Interviewer: The target is the small subunit of a phage terminase from Bacillota.

Target sequence: MEETQKKQEKTKEQKIASEKRRLNGIFKELDENVKKTVKSLIEEAAFMAVSLTELQEKINEKGYTEEYQNGANQKGVKKASEVEIYNTMIKNYMAVIKQLTDLLPKENKTKGESRDGFEEFINGRED

Starting minibinder: SSSSSSARARLELFRRAFDAAVEALDSGGSLLSGDDPNFRELARSIVEEASDTDDKTLREFASVLRRFLS

The predicted pose of the binder on its target:
């Protein structure tokens, strides 16, 4: 019989390190050249993923929260800096995720003989 | 059964980004314009890859993404 230990709080740095490890695992089966190429992107993605979660929590907590409103020209949060940072960071996060995804190899690439919609459209006229 | 490991990796990256984008749109009066261009391009890439694969799970997810893209 084992006693379950109480868990401790994770710091932001610990959460970032955990996310970096998860992202590195996605690329672990690839060549070292690819892993070197994605290393800084993974670091940026991990930082942003954790930071976005923390920003959302802060917005929700101040959402005790007086002035959190929907729509244009939010007065309450006064367009709090956290909201503006969040909106910018989520766009950058998406861009980094896209770059990472583009660096994953594709099994059947359109790069050679894939069926493009254009060619299939032309050939499919014979209905 | 399938062997679309790179497509699975794309899905793993995409799903987390998708969840984050949806939460941002819901919670904060975000100015994200509904569909992020990078998000849409990534989803389109997955849909294209799924049309040529045997992975039925990936094809079903691509079907959902296709509705989201429209």
């Amino acid at each position: 019989m084992e006693e379950t230990q109480k868990k401790q709080e994770k710091t932001k740095e610990q959460k970032i390190a955990s996310e970096k490890r998860r992202l590195n695992g996605i690329f672990k089966e690839l060549d070292e050249n690819v892993k070197k190429t994605v290393k800084s992107l993974i670091e940026e993605a991990a930082f942003m993923a954790v930071s976005l979660t923390e920003l959302q929590e802060k917005i929700n907590e101040k959402g005790y929260t007086e002035e959190y409103q929907n729509g244009a020209n939010q007065k309450g949060v006064k367009k709090a800096s956290e909201v503006e940072i969040y909106n910018t960071m989520i766009k950058n996060y998406m861009a980094v995720i896209k770059q990472l995804t583009d660096l994953l190899p594709k099994e059947n690439k359109t790069k050679g003989e894939s069926r493009d919609g254009f060619e299939e459209f032309i050939n499919g006229r014979e209905d | 059964s399938s062997s679309s490991s790179s497509a699975r990796a794309r899905l793993e990256l995409f799903r987390r980004a998708f969840d984050a984008a949806v939460e941002a749109l819901d919670s904060g009066g975000s100015l994200l314009s509904g569909d992020d261009p990078n998000f849409r391009e990534l989803a389109r890439s997955i849909v294209e890859e799924a049309s040529d694969t045997d992975d039925k799970t990936l094809r079903e997810f691509a079907s959902v993404l296709r509705r989201f893209l429209s």

All structures and effects on binding here are computed estimates, untested by experiment.

How do E12S and L13Y alter the way the binder recognises the target?

Designer: Recognition is predicted to worsen. The replacements remove a charge and add an aromatic ring in the binder's first helix, but neither version can be placed reliably on the target, so contacts cannot explain the drop. The starting design remains our baseline, the best so far.

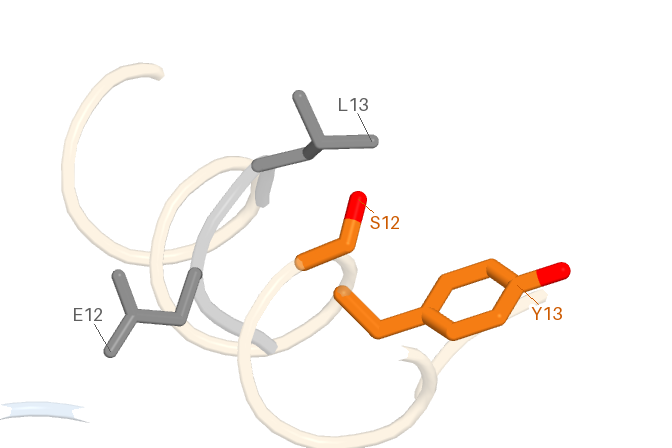
E12S and L13Y, with old side chains gray and new ones orange; target residues, blue in close-ups, are too distant to appear here. In every panel, a dashed line is a polar contact in that particular model; a bond that most other predictions lack is treated as absent in the text.

Interviewer: Say whether E12A with S33M raises binding.

Designer: It does, by a large predicted margin, and this candidate becomes the baseline. The binder now has a credible placement. Its Ala12 rests against target Ile26 and makes a backbone hydrogen bond to target Arg22, while its loop residue Met33 meets target Met94. Both new side chains are nonpolar, which plausibly suits those greasy neighbours, though I cannot credit either alone.

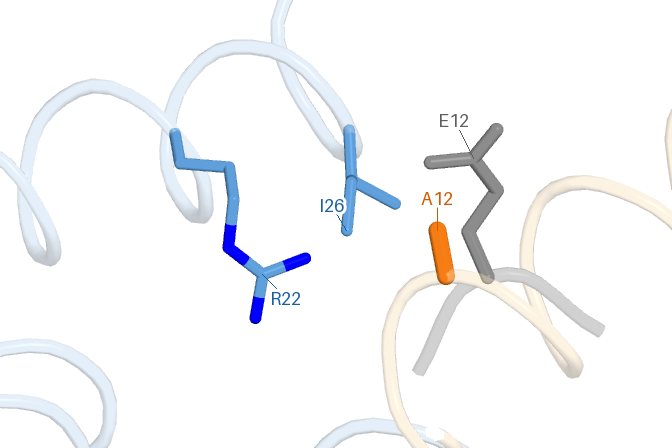
E12A beside target Arg22 and Ile26.

Interviewer: How would L13Y, A24S and D36W change the interaction?

Designer: They would likely weaken it greatly, leaving no dependable placement. In the baseline, binder Leu13 nestles among target Ile26, Phe27, Leu100, Thr101 and Leu104. Binder Ala24 meets target Tyr86, and binder Asp36 grazes target Med94's side of the site. Tyrosine may be too large and polar for the leucine's niche, but the other replacements could also be responsible.

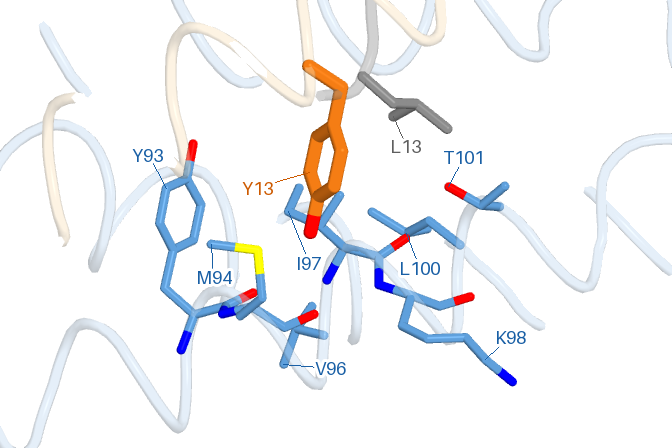
L13Y near target Ile97, Leu100 and Thr101.

Interviewer: Predict the direction in which A17V and A21K shift affinity.

Designer: Downward; predicted affinity drops sharply. Binder Ala17 lies against target Tyr93 and Met94, and binder Ala21 just reaches target Ile90 and Met94. The candidate has no clear docking position. A branched valine might fit poorly here, or lysine might bring an unwelcome charge to a hydrophobic surface.

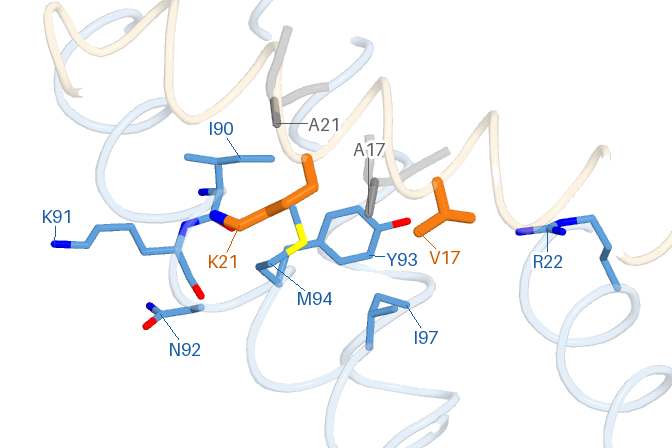
A17V and A21K near target Ile90, Tyr93, Met94 and Ile97.

Interviewer: After R10M and N38L, how well does this binder bind?

Designer: Probably far less well. Binder Arg10 contacts target Thr101 in the baseline, while Asn38, in the binder's second helix, contacts target Met94, Ala95 and Lys98. With both made hydrophobic, the placement becomes uncertain, so extra grease is apparently not enough.

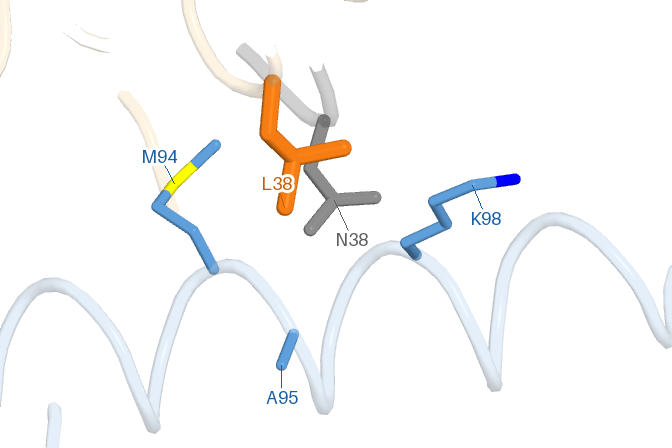
N38L with target Met94, Ala95 and Lys98.

Interviewer: Can you tell me whether G29Y, E41D and L42A improve or worsen binding?

Designer: They worsen predicted binding severely, and no convincing complex emerges. Binder Gly29 has no regular partner to lose, but binder Glu41 forms a salt bridge with target Lys98, and binder Leu42 covers target Met94, Ile97, Lys98 and Thr101. Shortening those two side chains may loosen the second helix's hold.

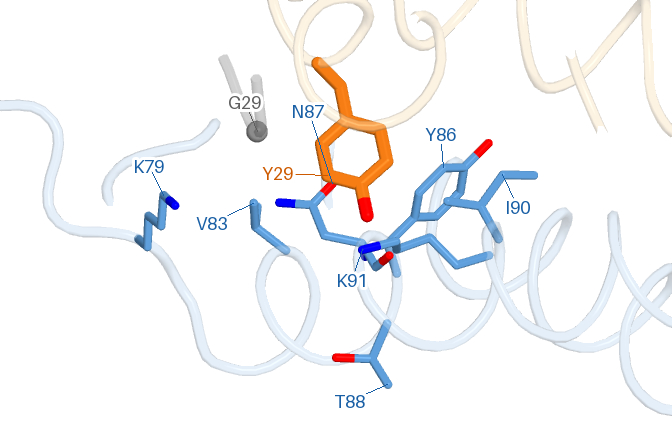
G29Y near target Val83, Tyr86, Asn87 and Ile90.

Interviewer: How do A17G, L31M and E48D alter recognition?

Designer: Modelled recognition becomes much worse, with the binder's position unresolved. Glycine removes the methyl group that meets target Tyr93 and Met94, and it can destabilise a helix. However, binder Leu31, which leans on target Ile90 and Lys91, changes too, so the cause is ambiguous. Binder Glu48 has no lasting target contact.

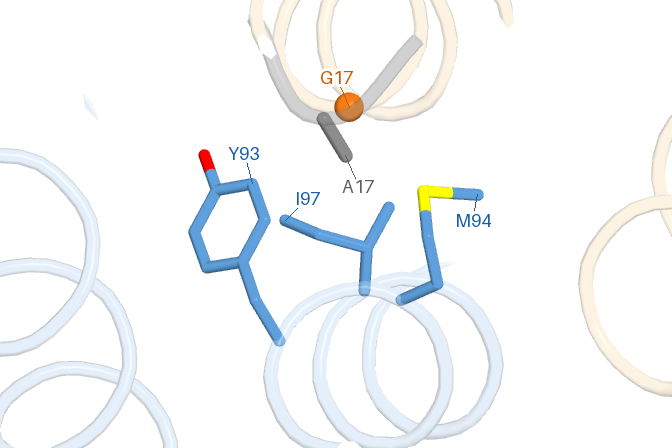
A17G facing target Tyr93, Met94 and Ile97.

Interviewer: Say whether A17V, D36W and E48Y raise binding.

Designer: They don't; they are expected to lower it greatly, again without a trustworthy placement. Valine adds bulk opposite target Tyr93 and Met94, tryptophan replaces a residue that only skims Met94, and tyrosine replaces one outside the interface. A17V and D36W each recur from a losing candidate, which is suggestive but isolates neither.

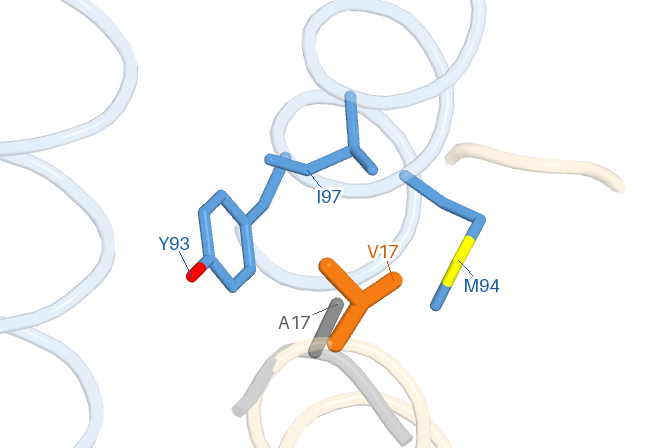
A17V facing target Tyr93, Met94 and Ile97.

Interviewer: How would A17P and A20I change the interaction?

Designer: They would likely strengthen it, and both join the baseline. Binder Pro17 keeps alanine's contacts with target Tyr93 and Met94 and adds Ile97. Binder Ile20 trades a backbone hydrogen bond to target Tyr86 for contact with target Ala49 and Leu52. Elsewhere, binder Ser27 gains a hydrogen bond to target Asn60, binder Phe14 leaves target Met94, and binder Glu49 nears the like-charged target Glu107. Proline usually strains a helix, but better hydrophobic fit from the pair may outweigh that.

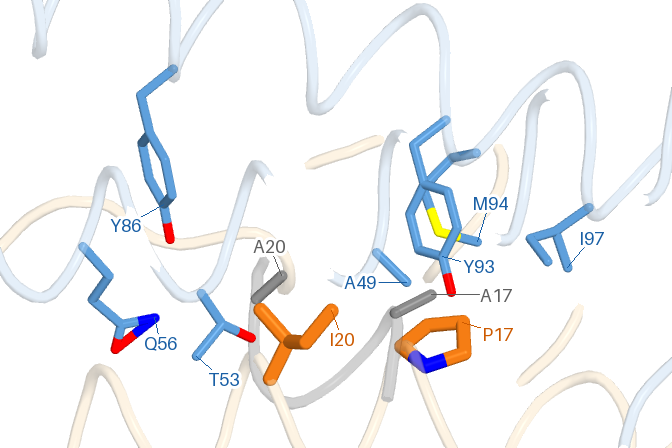
A17P and A20I with target Ala49, Tyr86, Tyr93, Met94 and Ile97.

Interviewer: In which direction do E23R, A24M and N38A shift affinity?

Designer: Steeply downward, by prediction. Binder Arg23 brushes target Gln56 instead of Thr53, and binder Met24 presses on target Gln56 and Tyr86, which alanine scarcely reaches. Binder Ala38 gives up target Met94 and Lys98, and binder Glu41 also loses that lysine. Crowding by methionine or a looser second helix could be the cost.

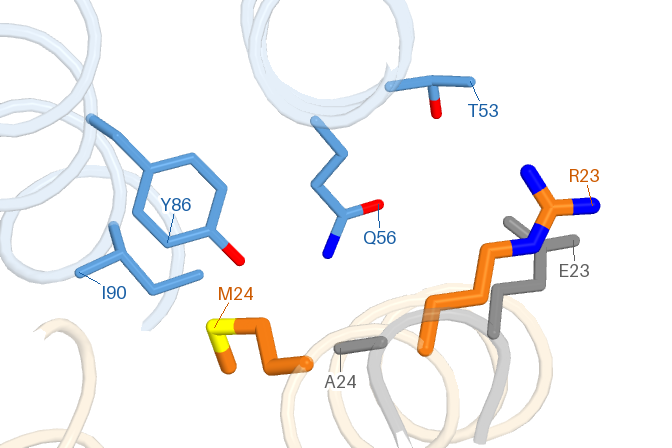
A24M and E23R with target Thr53, Gln56, Tyr86 and Ile90.

Interviewer: After S27V and M33E, how well does it bind?

Designer: Probably much less well. Binder Val27 touches target Ile59, Asn60 and Tyr64, but lacks serine's hydroxyl for the hydrogen bond to Asn60. Binder Glu33 loses methionine's contacts with target Ile90 and Met94. Either the missing bond or a charge beside that hydrophobic patch could explain the fall.

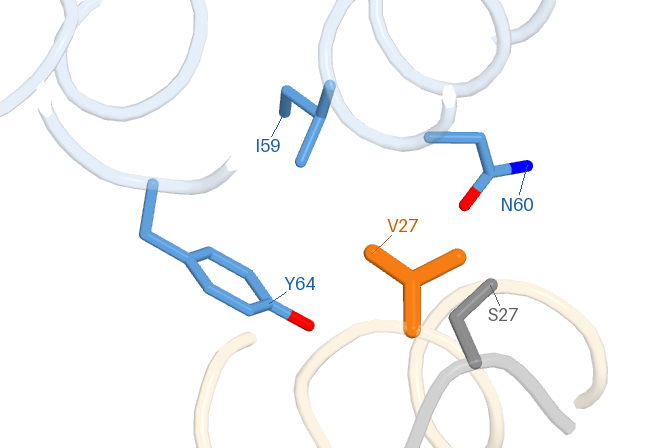
S27V with target Ile59, Asn60 and Tyr64.

Interviewer: Do E23R and L32E improve or worsen binding?

Designer: Neither; the prediction is neutral, so the baseline stays. Binder position 23 goes from skimming target Thr53 to contacting Gln56 and forming a salt bridge with Glu57. Binder Glu32 lightly touches target Asn87 and Ile90, where leucine has no partner. Salt bridges often earn little when water competes for the charges, which may apply here.

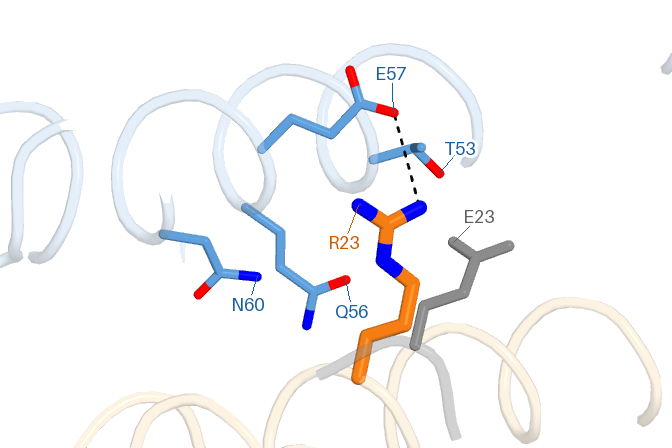
E23R with target Thr53, Gln56, Glu57 and Asn60.

Interviewer: How do G29Y and L32E alter recognition?

Designer: Predicted recognition is essentially unchanged, and neither is kept. Whereas binder Gly29 only grazes target Tyr64, the tyrosine lies against target Ile59, Tyr64, Val83 and Tyr86, with a backbone hydrogen bond to Tyr64 and another hydrogen bond to Asn87. Binder Glu32 also reaches that asparagine. The contacts don't explain why so much added interface brings no gain.

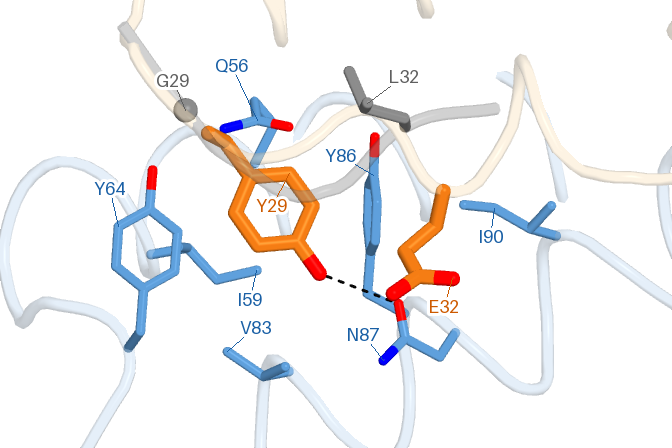
G29Y and L32E with target Ile59, Tyr64, Val83, Tyr86 and Asn87.

Interviewer: Say whether L31P, M33A and D36N raise binding.

Designer: They don't; computed binding is flat, and the baseline holds. Binder Pro31 loses leucine's contact with target Tyr64. Binder Ala33 keeps target Ile90 but loses Met94, which binder Asn36 touches just as aspartate does. In this combination, a small nonpolar residue at position 33 seems sufficient.

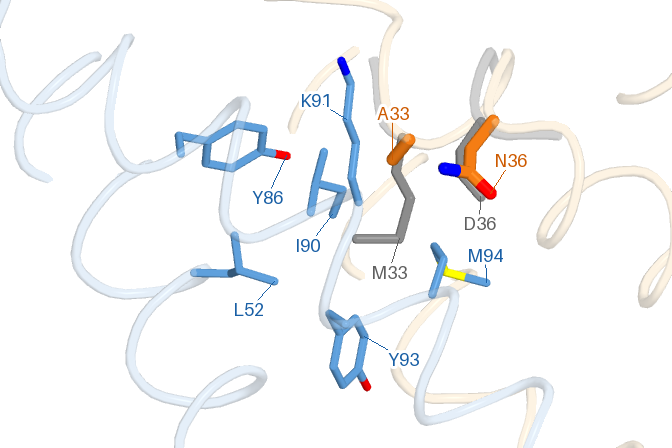
M33A and D36N near target Ile90, Tyr93 and Met94.

Interviewer: How would S4V, R16H and F39Y change the interaction?

Designer: They would probably weaken it. Binder His16 hydrogen-bonds to target Thr53 and the backbone of target Ala49, but forfeits arginine's salt bridge with target Glu19. Binder position 4 stays clear of the target, and position 39 keeps target Met94. I suspect the shorter, mostly uncharged histidine, although binder Glu41 also slips off target Lys98.

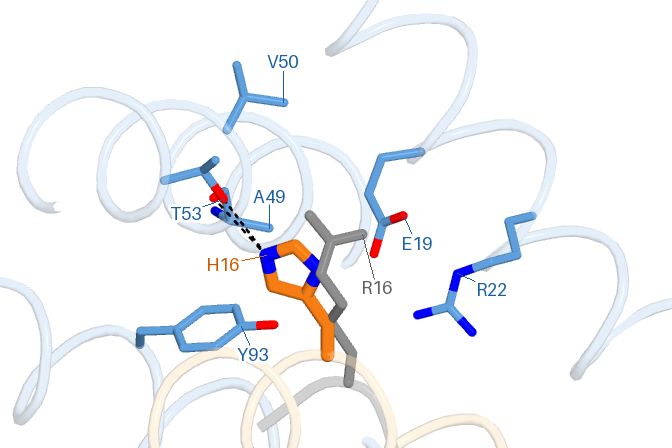
R16H with target Glu19, Ala49 and Thr53.

Interviewer: Predict the direction in which S5P, S6R and N38A shift affinity.

Designer: Upward; affinity likely rises, and all three enter the baseline. Binder Arg6 keeps serine's hydrogen bond to the backbone of target Pro105 and adds contact with target Lys106, despite their like charges. Binder Pro5 has no target partner but may favor the start of the helix. Binder Ala38 retains only a glancing touch on target Met94, and both it and binder Glu41 lose target Lys98, so those lysine contacts appear dispensable here.

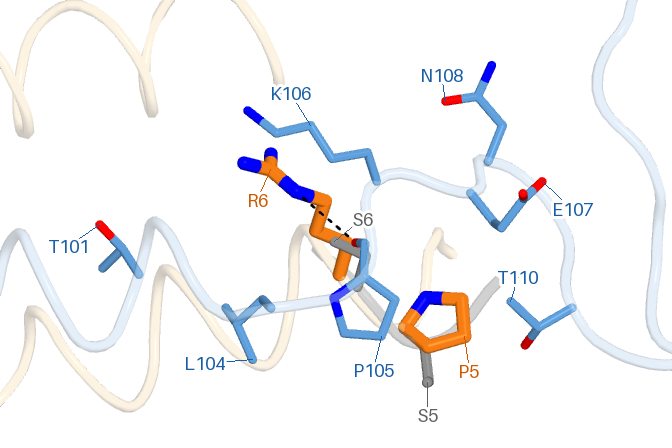
S6R and S5P near target Leu104, Pro105, Lys106 and Glu107.

Interviewer: After A21L, E23R and A50V, how well does it bind?

Designer: Probably less well. None of these positions consistently touches the target in the baseline. Binder Leu21 now meets target Ile90, binder Arg23 brushes target Gln56 and Glu57, and binder Val50 stays clear. The whole binder shifts, separating its Arg10, Ser30 backbone and Met33 from target Thr101, Tyr64 and Tyr93, respectively. The larger leucine may act as a wedge.

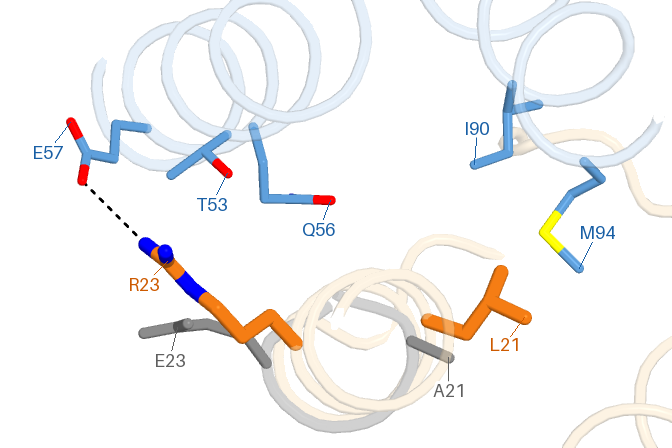
E23R and A21L with target Gln56, Glu57, Ile90 and Met94.

Interviewer: Can you tell me whether L42A and A62S improve or worsen binding?

Designer: They are predicted to worsen it. Trimming binder Leu42 removes its contact with target Thr101, while position 62, in the binder's third helix, is off the interface either way. Both candidates containing L42A lose ground, which suggests the leucine's reach matters, though A62S might affect the fold.

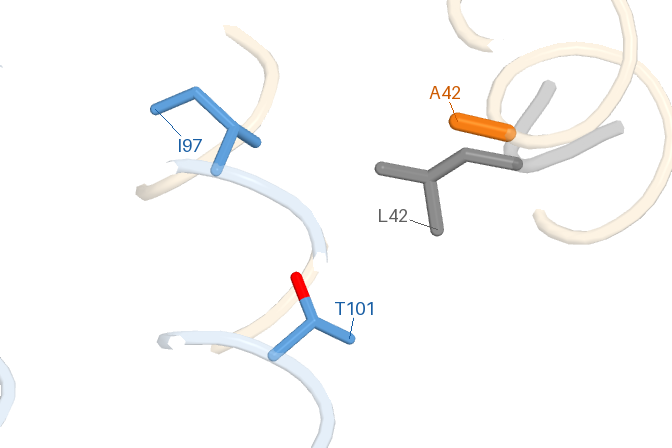
L42A with target Ile97 and Thr101.

Interviewer: Which design comes out best overall?

Designer: The one carrying S5P, S6R, E12A, A17P, A20I, S33M and N38A. It is predicted to bind far better than the start, with a confidently modelled interface.

Its sequence: SSSSPRARARLALFRRPFDIAVEALDSGGSLLMGDDPAFRELARSIVEEASDTDDKTLREFASVLRRFLS

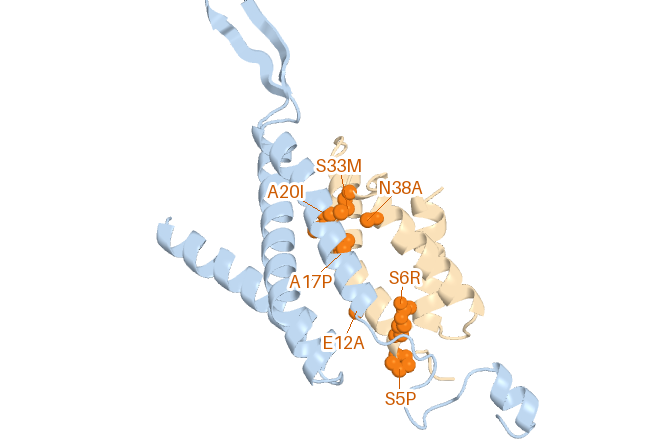
The whole final complex, with the target pale blue, the binder pale orange and side chains that differ from the start as orange spheres.

Interviewer: What does this target want from a binder?

Designer: The predictions favor a closely fitting nonpolar face on the binder's first helix: a small Ala12 against target Ile26, Leu13 in the cluster around target Phe27 and Leu100, a compact Pro17 against target Tyr93, Met94 and Ile97, and Ile20 against target Leu52. They also favor a nonpolar binder residue 33 near target Ile90, with binder Phe39 on target Met94 and binder Leu42 reaching target Thr101.

Around that core, the favored design has polar anchors: binder Arg6 to the backbone of target Pro105, binder Arg16 to target Glu19, and binder Ser27 to target Asn60.

On the binder, the predictions argue against tyrosine at 13, valine or glycine at 17, larger residues at 21 or 24, glutamate at 33, tryptophan at 36 and alanine at 42. Every candidate combines replacements, so these remain inferences. Overall, they favor preserving the central fit and its anchors over simply adding contacts.